Side chain replacements in a minibinder for a Nudix hydrolase domain

A lone phenylalanine stood out among the leucines, valines and prolines of the binding site on this target, a Nudix hydrolase domain-containing protein from Thermomonosporaceae. A 77-residue minibinder was modelled against that surface, and each variant was compared with the parent sequence, meaning the best design up to that point. All structures and binding outcomes here were computed, and none was measured.

Target sequence: MPSPETGSPGPATASPPVRLQFAQKAFITSAGRLLMVRKAVSDPFQPGRWEVPGGRLDVGGDLDLDDHIRREVWEEVGLKIDPGPPFHLWQWFMDDRSPGAGGGTVRVVAAARRCRPLTLDVRFGNQDESDHLDGCAWVPLGEVWSYPLIPSLRPVVRAFLPAAR

Starting binder: SRREEEAENVERILKQIARMFYGPDVIFTITAKDNPDTNTVTYIMVLEDLDTFIYTFNLDTKILNVDDINGDEVRRQ

Backbone model:
Amino acid sequence: MPSPETGSPGPATASPPVRLQFAQKAFITSAGRLLMVRKAVSDPFQPGRWEVPGGRLDVGGDLDLDDHIRREVWEEVGLKIDPGPPFHLWQWFMDDRSPGAGGGTVRVVAAARRCRPLTLDVRFGNQDESDHLDGCAWVPLGEVWSYPLIPSLRPVVRAFLPAAR
Amino acid sequence: SRREEEAENVERILKQIARMFYGPDVIFTITAKDNPDTNTVTYIMVLEDLDTFIYTFNLDTKILNVDDINGDEVRRQ
Repeated sequence: MPSPETGSPGPATASPPVRLQFAQKAFITSAGRLLMVRKAVSDPFQPGRWEVPGGRLDVGGDLDLDDHIRREVWEEVGLKIDPGPPFHLWQWFMDDRSPGAGGGTVRVVAAARRCRPLTLDVRFGNQDESDHLDGCAWVPLGEVWSYPLIPSLRPVVRAFLPAAR
Repeated sequence: SRREEEAENVERILKQIARMFYGPDVIFTITAKDNPDTNTVTYIMVLEDLDTFIYTFNLDTKILNVDDINGDEVRRQ
């Protein structure tokens, strides 16, 4: 079937636009332990891998980076935090599956931030354990490497921890 | 207007992101250009002694795009 009579697109040799998203990850420590969360084993992307609380910014909805990371942490693990400065910046690419994207690639740019917990009682997964996360633990800093981390987080954890000898 | 408010909110977020990535003391300018024919806003951010970033926000789809002046996920040499 030929293209519609409404005309051909112009020259289409340019690369498709790259959608940009911003994410924040909270490195929350207390008494020599890092709060870690496990992706649900039913999750089709990186099942059973461990990471830290956080998520992507809603550019149209979120107006403050500190409030965004406070909200993500509260929603995921039920903690109140005092967000600190970023200590590591990185990026990754993924397929854009959102309804309005029409296909293509998303560049996600992320900041890892040191966060001080204001409360310590984790309220994790009572109702939606299979939603995104199915485990949570305060992991001693010396044991973080024994966990099966999401691969993209390993350089971030290296930047977070002191140099090992 | 609603359109102007949305464009200002996106500009605010882009400024916060820049300060997070380059430090609170980074010096930059940002200029917004409204493109009514495509219902988009273009933000040109020029960081002093650094790079220029061009962002395009679509007011219909709410998709933010960046022109990748430095080309990839790998840091420039």

The phenylalanine, target F22, lay against I17 in the binder's first helix. That helix also reached target L57, L63, L65 and L89. Nearby, the binder's fourth strand paired with a target strand, with backbone hydrogen bonds joining binder L64 to target L20 and binder V66 to target V18.

Trial 1 made the replacement I13→W in the binder's first helix, and its predicted effect on binding was strongly unfavorable. The isoleucine had rested against target L57 and L63, but the variant could not be placed reliably on the target. Tryptophan's large, rigid ring probably needed more room than those leucines allowed.

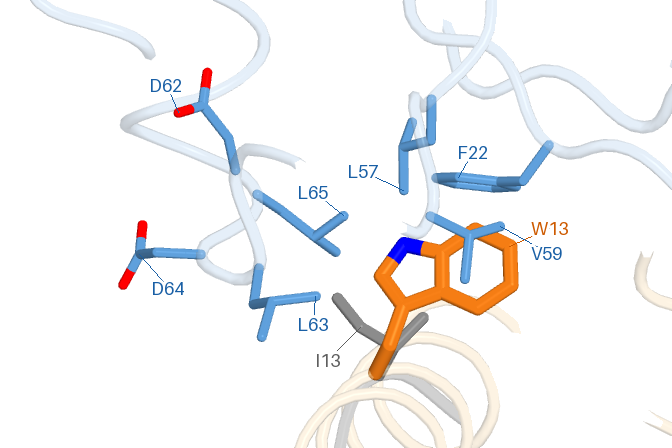
Binder I13→W near target L57 and L63, with the old side chain in gray, the new one in orange and target residues in blue. Throughout, dashed lines are the polar contacts of just the one model drawn; the text goes by what most predictions agree on, which may be fewer bonds.

Trial 2 combined F21→V in the helix with F57→M in the third strand, which likely disfavored complex formation by a wide margin. Binder F21 had leaned on target L89, while F57 only grazed target V59. No dependable binding arrangement emerged. Lost aromatic surface may have been the cause, though neither replacement was tested alone.

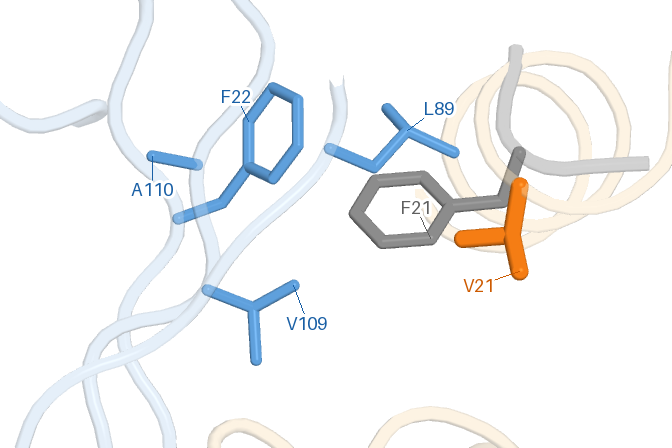
Binder F21→V, overlaid on the parent's pose, near target F22, L89 and V109.

In trial 3, the binder bearing Q16→W fell far below the parent sequence in predicted binding. From the helix, glutamine had hydrogen-bonded to the backbone of target L63 and L65 while resting against L65. The variant had no convincing fit, perhaps because a bulky indole could not reproduce the bonding geometry of a slender amide.

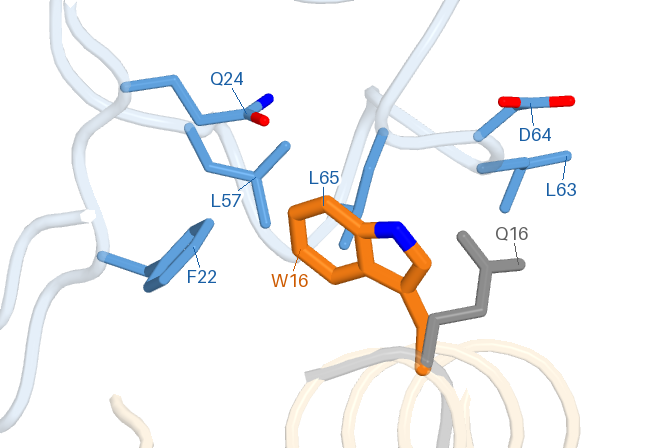
Binder Q16→W, overlaid on the parent's pose, beside target L63, D64 and L65.

Trial 4 paired V10→A in the helix with I63→V in the fourth strand and produced much looser modelled binding. Binder V10 had brushed target V59, and I63 had lain against target R19. Both replacements trimmed nonpolar surface, and the binder's placement became uncertain. Such modest contacts did not readily explain so large a drop.

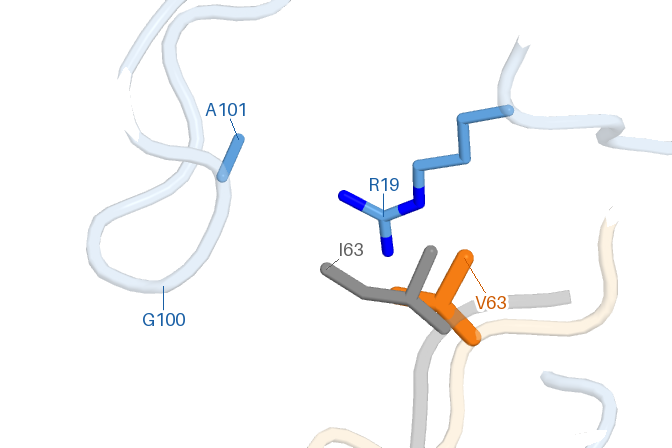
Binder I63→V, superimposed on the parent's pose, next to target R19.

Trial 5 introduced N9→F and V66→A, with a strongly unfavorable computed effect on binding. In the helix, N9 had touched target L63, while V66 had paired with target V18 and nestled against L20. The model gave no trustworthy complex. Alanine can still make backbone hydrogen bonds, so crowding at position 9 or thinner packing at 66 seemed more plausible causes.

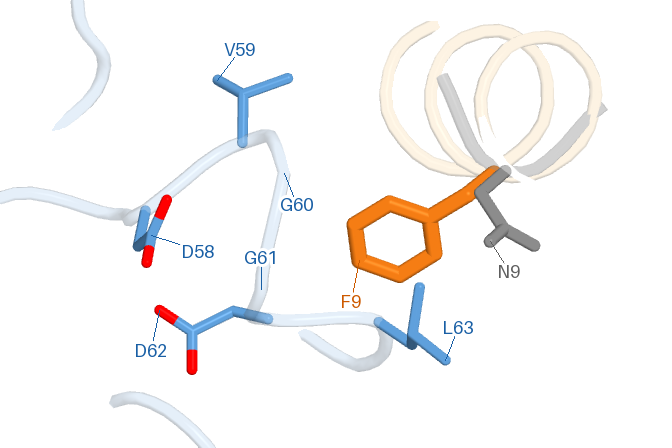
Binder N9→F, overlaid on the parent's pose, beside target residues D58 through L63.

In trial 6, Q16→L likely disfavored complex formation severely. Glutamine's hydrogen bonds to the backbone of target L63 and L65 were beyond the reach of leucine's chemistry, and the variant found no reliable position. Because the two side chains are similar in size, this suggested that the polar amide mattered in its own right.

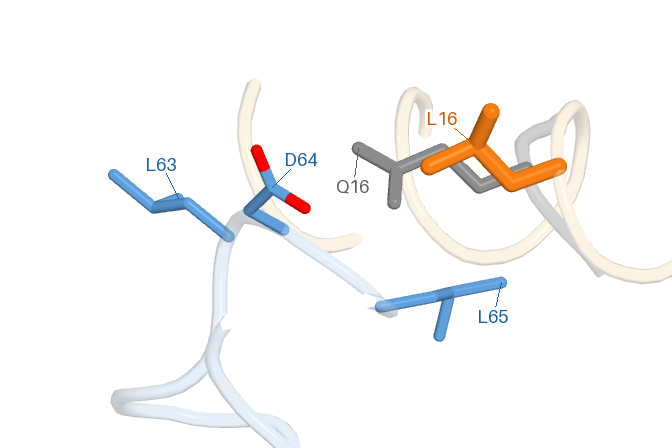
Binder Q16→L with target L63, D64 and L65.

The binder in trial 7, bearing N9→M and L64→D, greatly underperformed the parent sequence in the prediction. Binder N9 had contacted target L63, and L64 had met target L20 through both backbone and side chain. The new complex was too uncertain to interpret. Putting a charge beside a leucine could be costly, although the methionine may also have contributed.

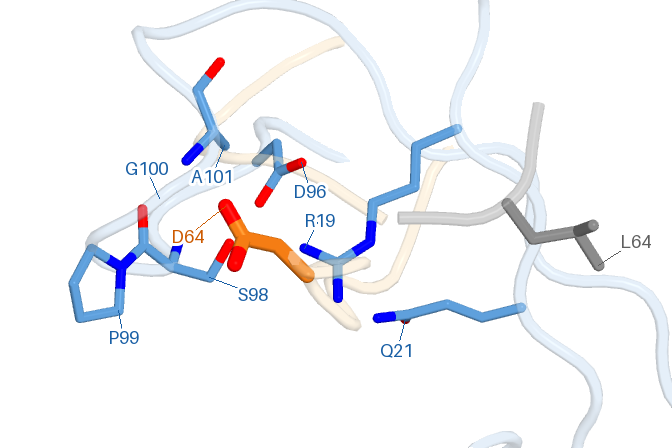
Binder L64→D, superimposed on the parent's pose, near target R19 and Q21.

Trial 8 joined Q16→G to the loop replacement D72→R, giving far looser predicted binding. Binder D72 had only skimmed target Q91 and R107, whereas Q16 had bonded to the target backbone. No credible docking resulted. Glycine removes the amide and tends to destabilize helices, making it the likelier culprit, but the charge reversal was not tested separately.

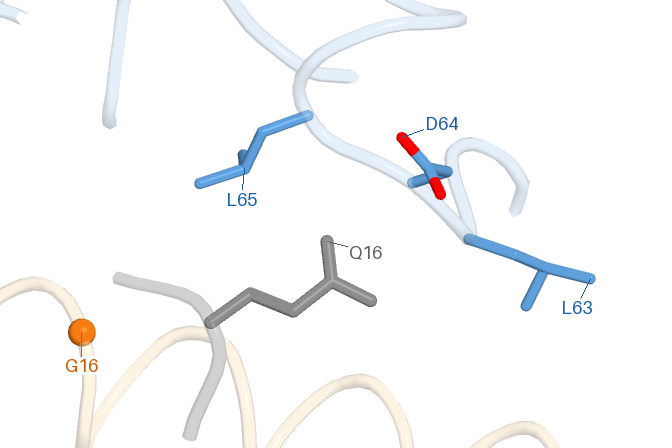
Binder Q16→G alongside target L63, D64 and L65.

Trial 9 placed N65→T and D68→V in the fourth strand, and the predicted effect on binding was favorable. Binder N65 had touched target P17 and V18 and hydrogen-bonded to the backbone of R19. Threonine instead lay against V18 and R19, while position 68 only brushed target R107 before and after. The binder also shifted, bringing its I17 against target L65 and its L64 against target V59.

Threonine and valine both branch at the beta carbon, a shape well suited to strands, so they may have steadied this edge of the binder. Their separate contributions were unknown, and both were carried forward in the new parent sequence.

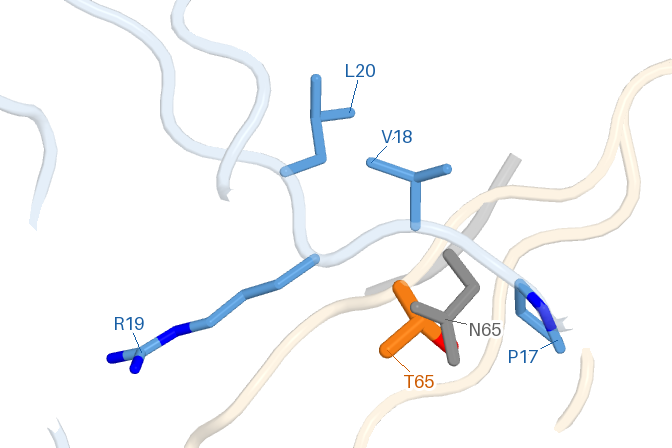
Binder N65→T beside target P17, V18, R19 and L20.

In trial 10, the helix replacements R12→M and Q16→I likely hindered complex formation greatly. Binder R12 had made only glancing contact with target L63, while Q16 had still hydrogen-bonded to the backbone of target L65. The variant could not be positioned with confidence. This again fitted a need for the amide, though an effect from position 12 remained possible.

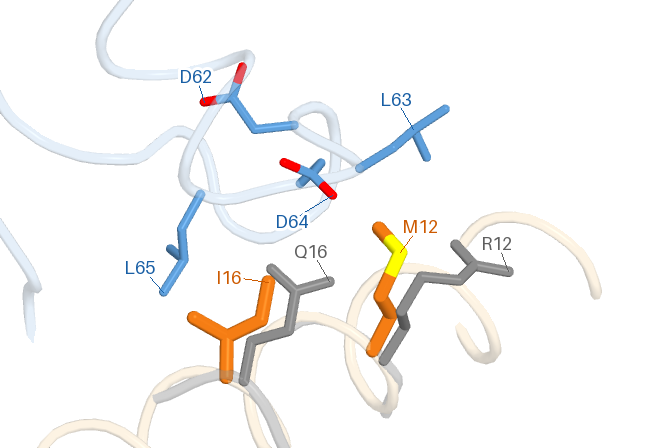
Binder Q16→I and R12→M, overlaid on the parent's pose, near target D62, L63, D64 and L65.

In trial 11, the binder bearing M20→S underperformed the parent sequence in modelled binding. Methionine had stretched from the helix to target L65, P86, A111 and R113. Serine made only faint contacts in that area, and a new contact between binder L64 and target F22 did not compensate. This largely nonpolar patch appeared to need a longer, greasier side chain.

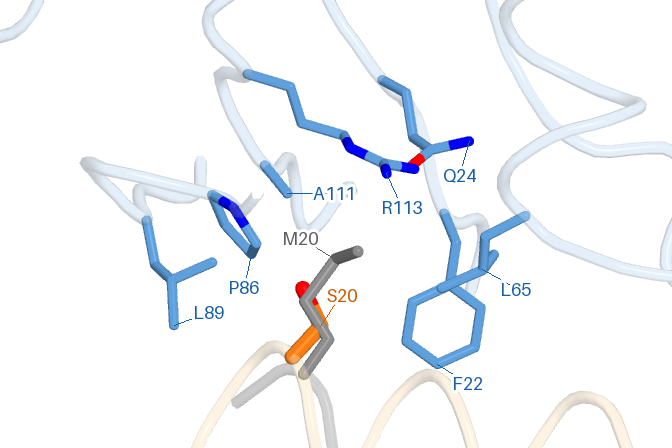
Binder M20→S among target L65, P86, A111 and R113.

Trial 12 tested V10→F, which produced looser computed binding than the parent sequence. Either side chain sat against target V59, but contacts elsewhere were rearranged. Binder L64 traded target V59 for L20, and D67 lost target P17, while I13 gained target L65 and Y55 gained target M1. The larger ring may have nudged the interface into a poorer fit.

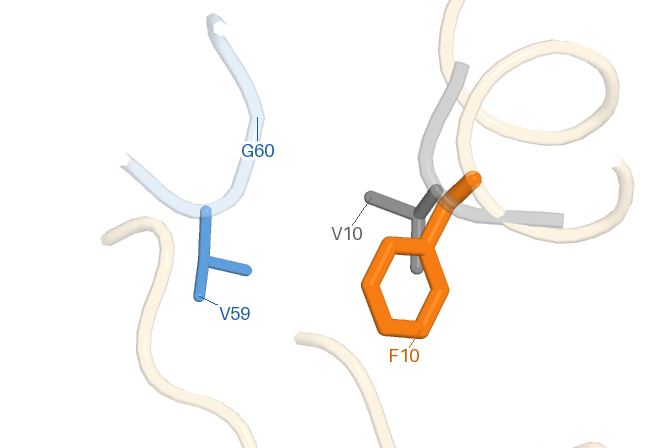
Binder V10→F next to target V59 and G60.

Trial 13 brought N9→D and F21→R into the helix, with an unfavorable predicted effect on binding. Position 9 kept its contact with target L63. Binder F21 had nestled among target F22, L89 and V109, whereas arginine merely grazed L89, Q91 and V109. The binder shifted, and its I17 lost target L65. A charged group probably suited this hydrophobic patch poorly, although the aspartate could have shared the blame.

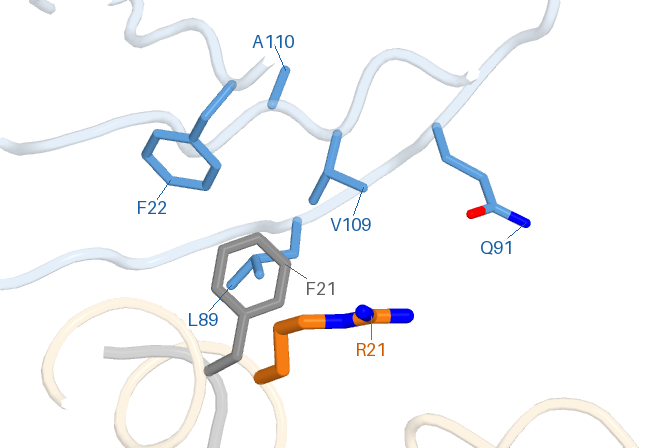
Binder F21→R near target F22, L89, Q91 and V109.

In trial 14, F57→Y in the third strand likely favored complex formation. The ring stayed against target V59, and the changes appeared in the helix. Binder N9 gained hydrogen bonds to the backbone of target V59 and D62, and I13 reached V59, although I17 lost target L65. The added hydroxyl showed no hydrogen bond of its own to the target, so it may have helped indirectly by settling the binder against this loop. The variant became the parent sequence.

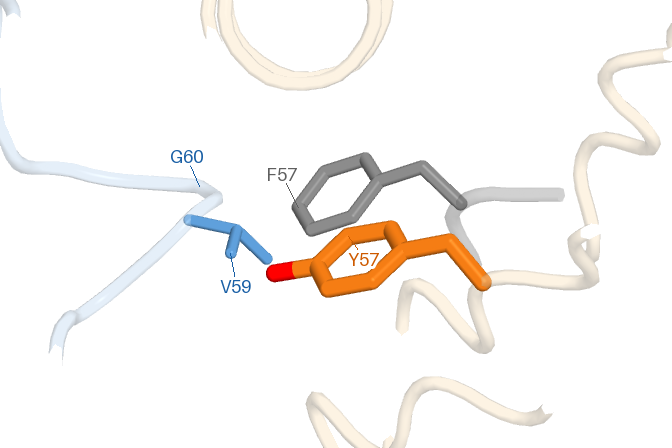
Binder F57→Y beside target V59 and G60.

The binder in trial 15, bearing V66→W, was predicted to underperform the parent sequence. Tryptophan kept the backbone pairing with target V18 and the contact with L20, and also reached R107. Binder N9 gained a hydrogen bond to the backbone of target G60, and I17 regained target L65. These added contacts did not explain the decline.

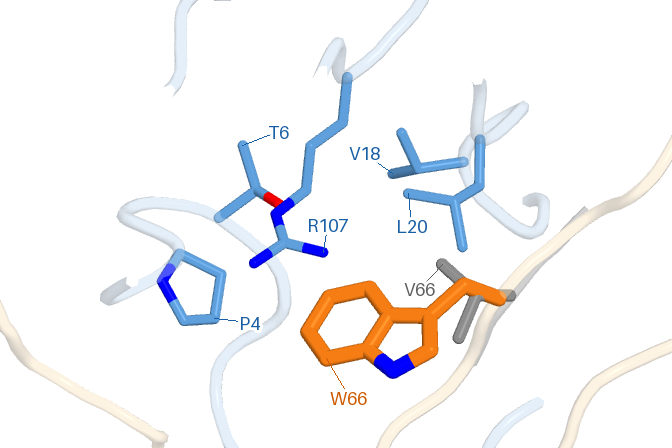
Binder V66→W with target V18, L20 and R107.

Trial 16 tried N70→P, which produced roughly equivalent modelled binding. Neither residue made lasting contact with the target from this binder loop, which seemingly tolerated proline's restricted backbone. The parent sequence was retained.

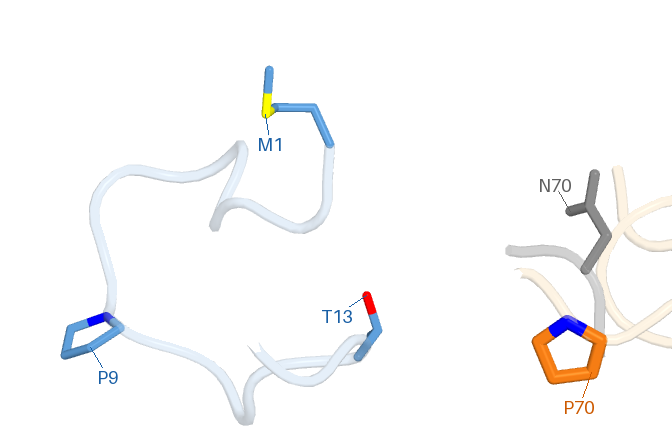
Binder N70→P shown with target M1, P9 and T13.

Trial 17 combined F21→S with V66→A, and the computed effect on binding was strongly unfavorable. Serine gave up the ring's contacts with target F22 and V109 and scarcely reached L89. Alanine still paired with target V18 and touched L20. The contacts therefore pointed toward position 21, but the smaller side chain at 66 could not be cleared.

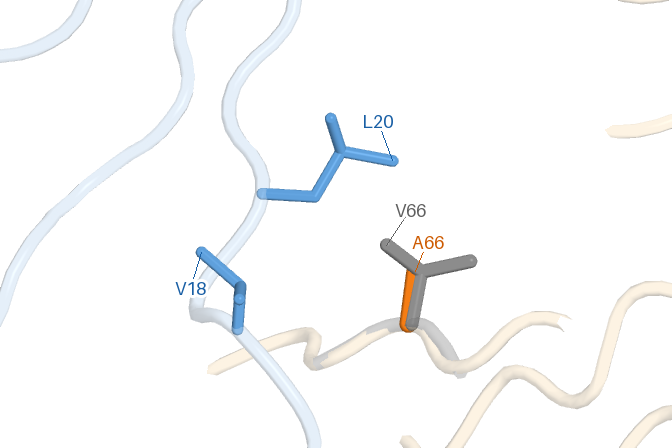
Binder V66→A next to target V18 and L20.

The best design overall came from trial 14 and carried F57→Y, N65→T and D68→V. It ranked far above the starting binder in predicted binding, and its interface was modelled with confidence.

Final binder: SRREEEAENVERILKQIARMFYGPDVIFTITAKDNPDTNTVTYIMVLEDLDTFIYTYNLDTKILTVDVINGDEVRRQ

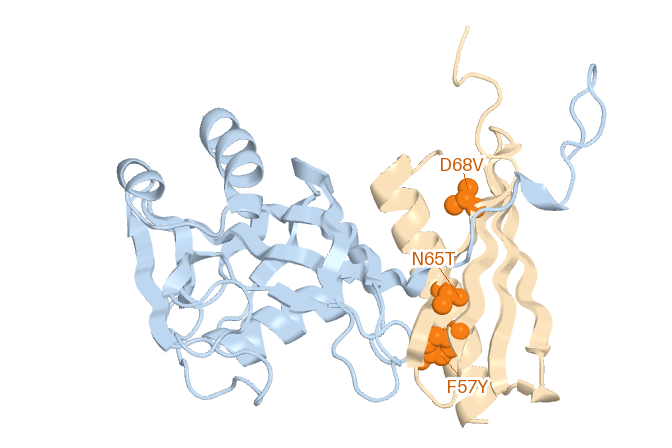
The final complex, with the target in pale blue, the binder in pale orange and side chains that differ from the start as orange spheres.

Along the binder's helix, the predictions favored glutamine at 16, where an amide could bond to the backbone of target L65, surrounded by well-fitted hydrophobic residues. These were valine at 10 and isoleucine at 13 against target V59, isoleucine at 17 against target F22, methionine at 20 reaching target L65 and P86, and phenylalanine at 21 among target F22, L89 and V109. Position 17 was never varied, so its role rested on contacts alone.

In the binder's sheet, the predictions favored tyrosine at 57 beside target V59, and a fourth strand paired with target V18 and L20. That strand did best with leucine at 64, valine at 66, and the combination of threonine at 65 and valine at 68. The changes to avoid were large aromatics at 10, 13 or 66, loss of the amide at 16, and a short polar residue at 20. Paired replacements also argued, less directly, against small or charged residues at 21 and a charge at 64.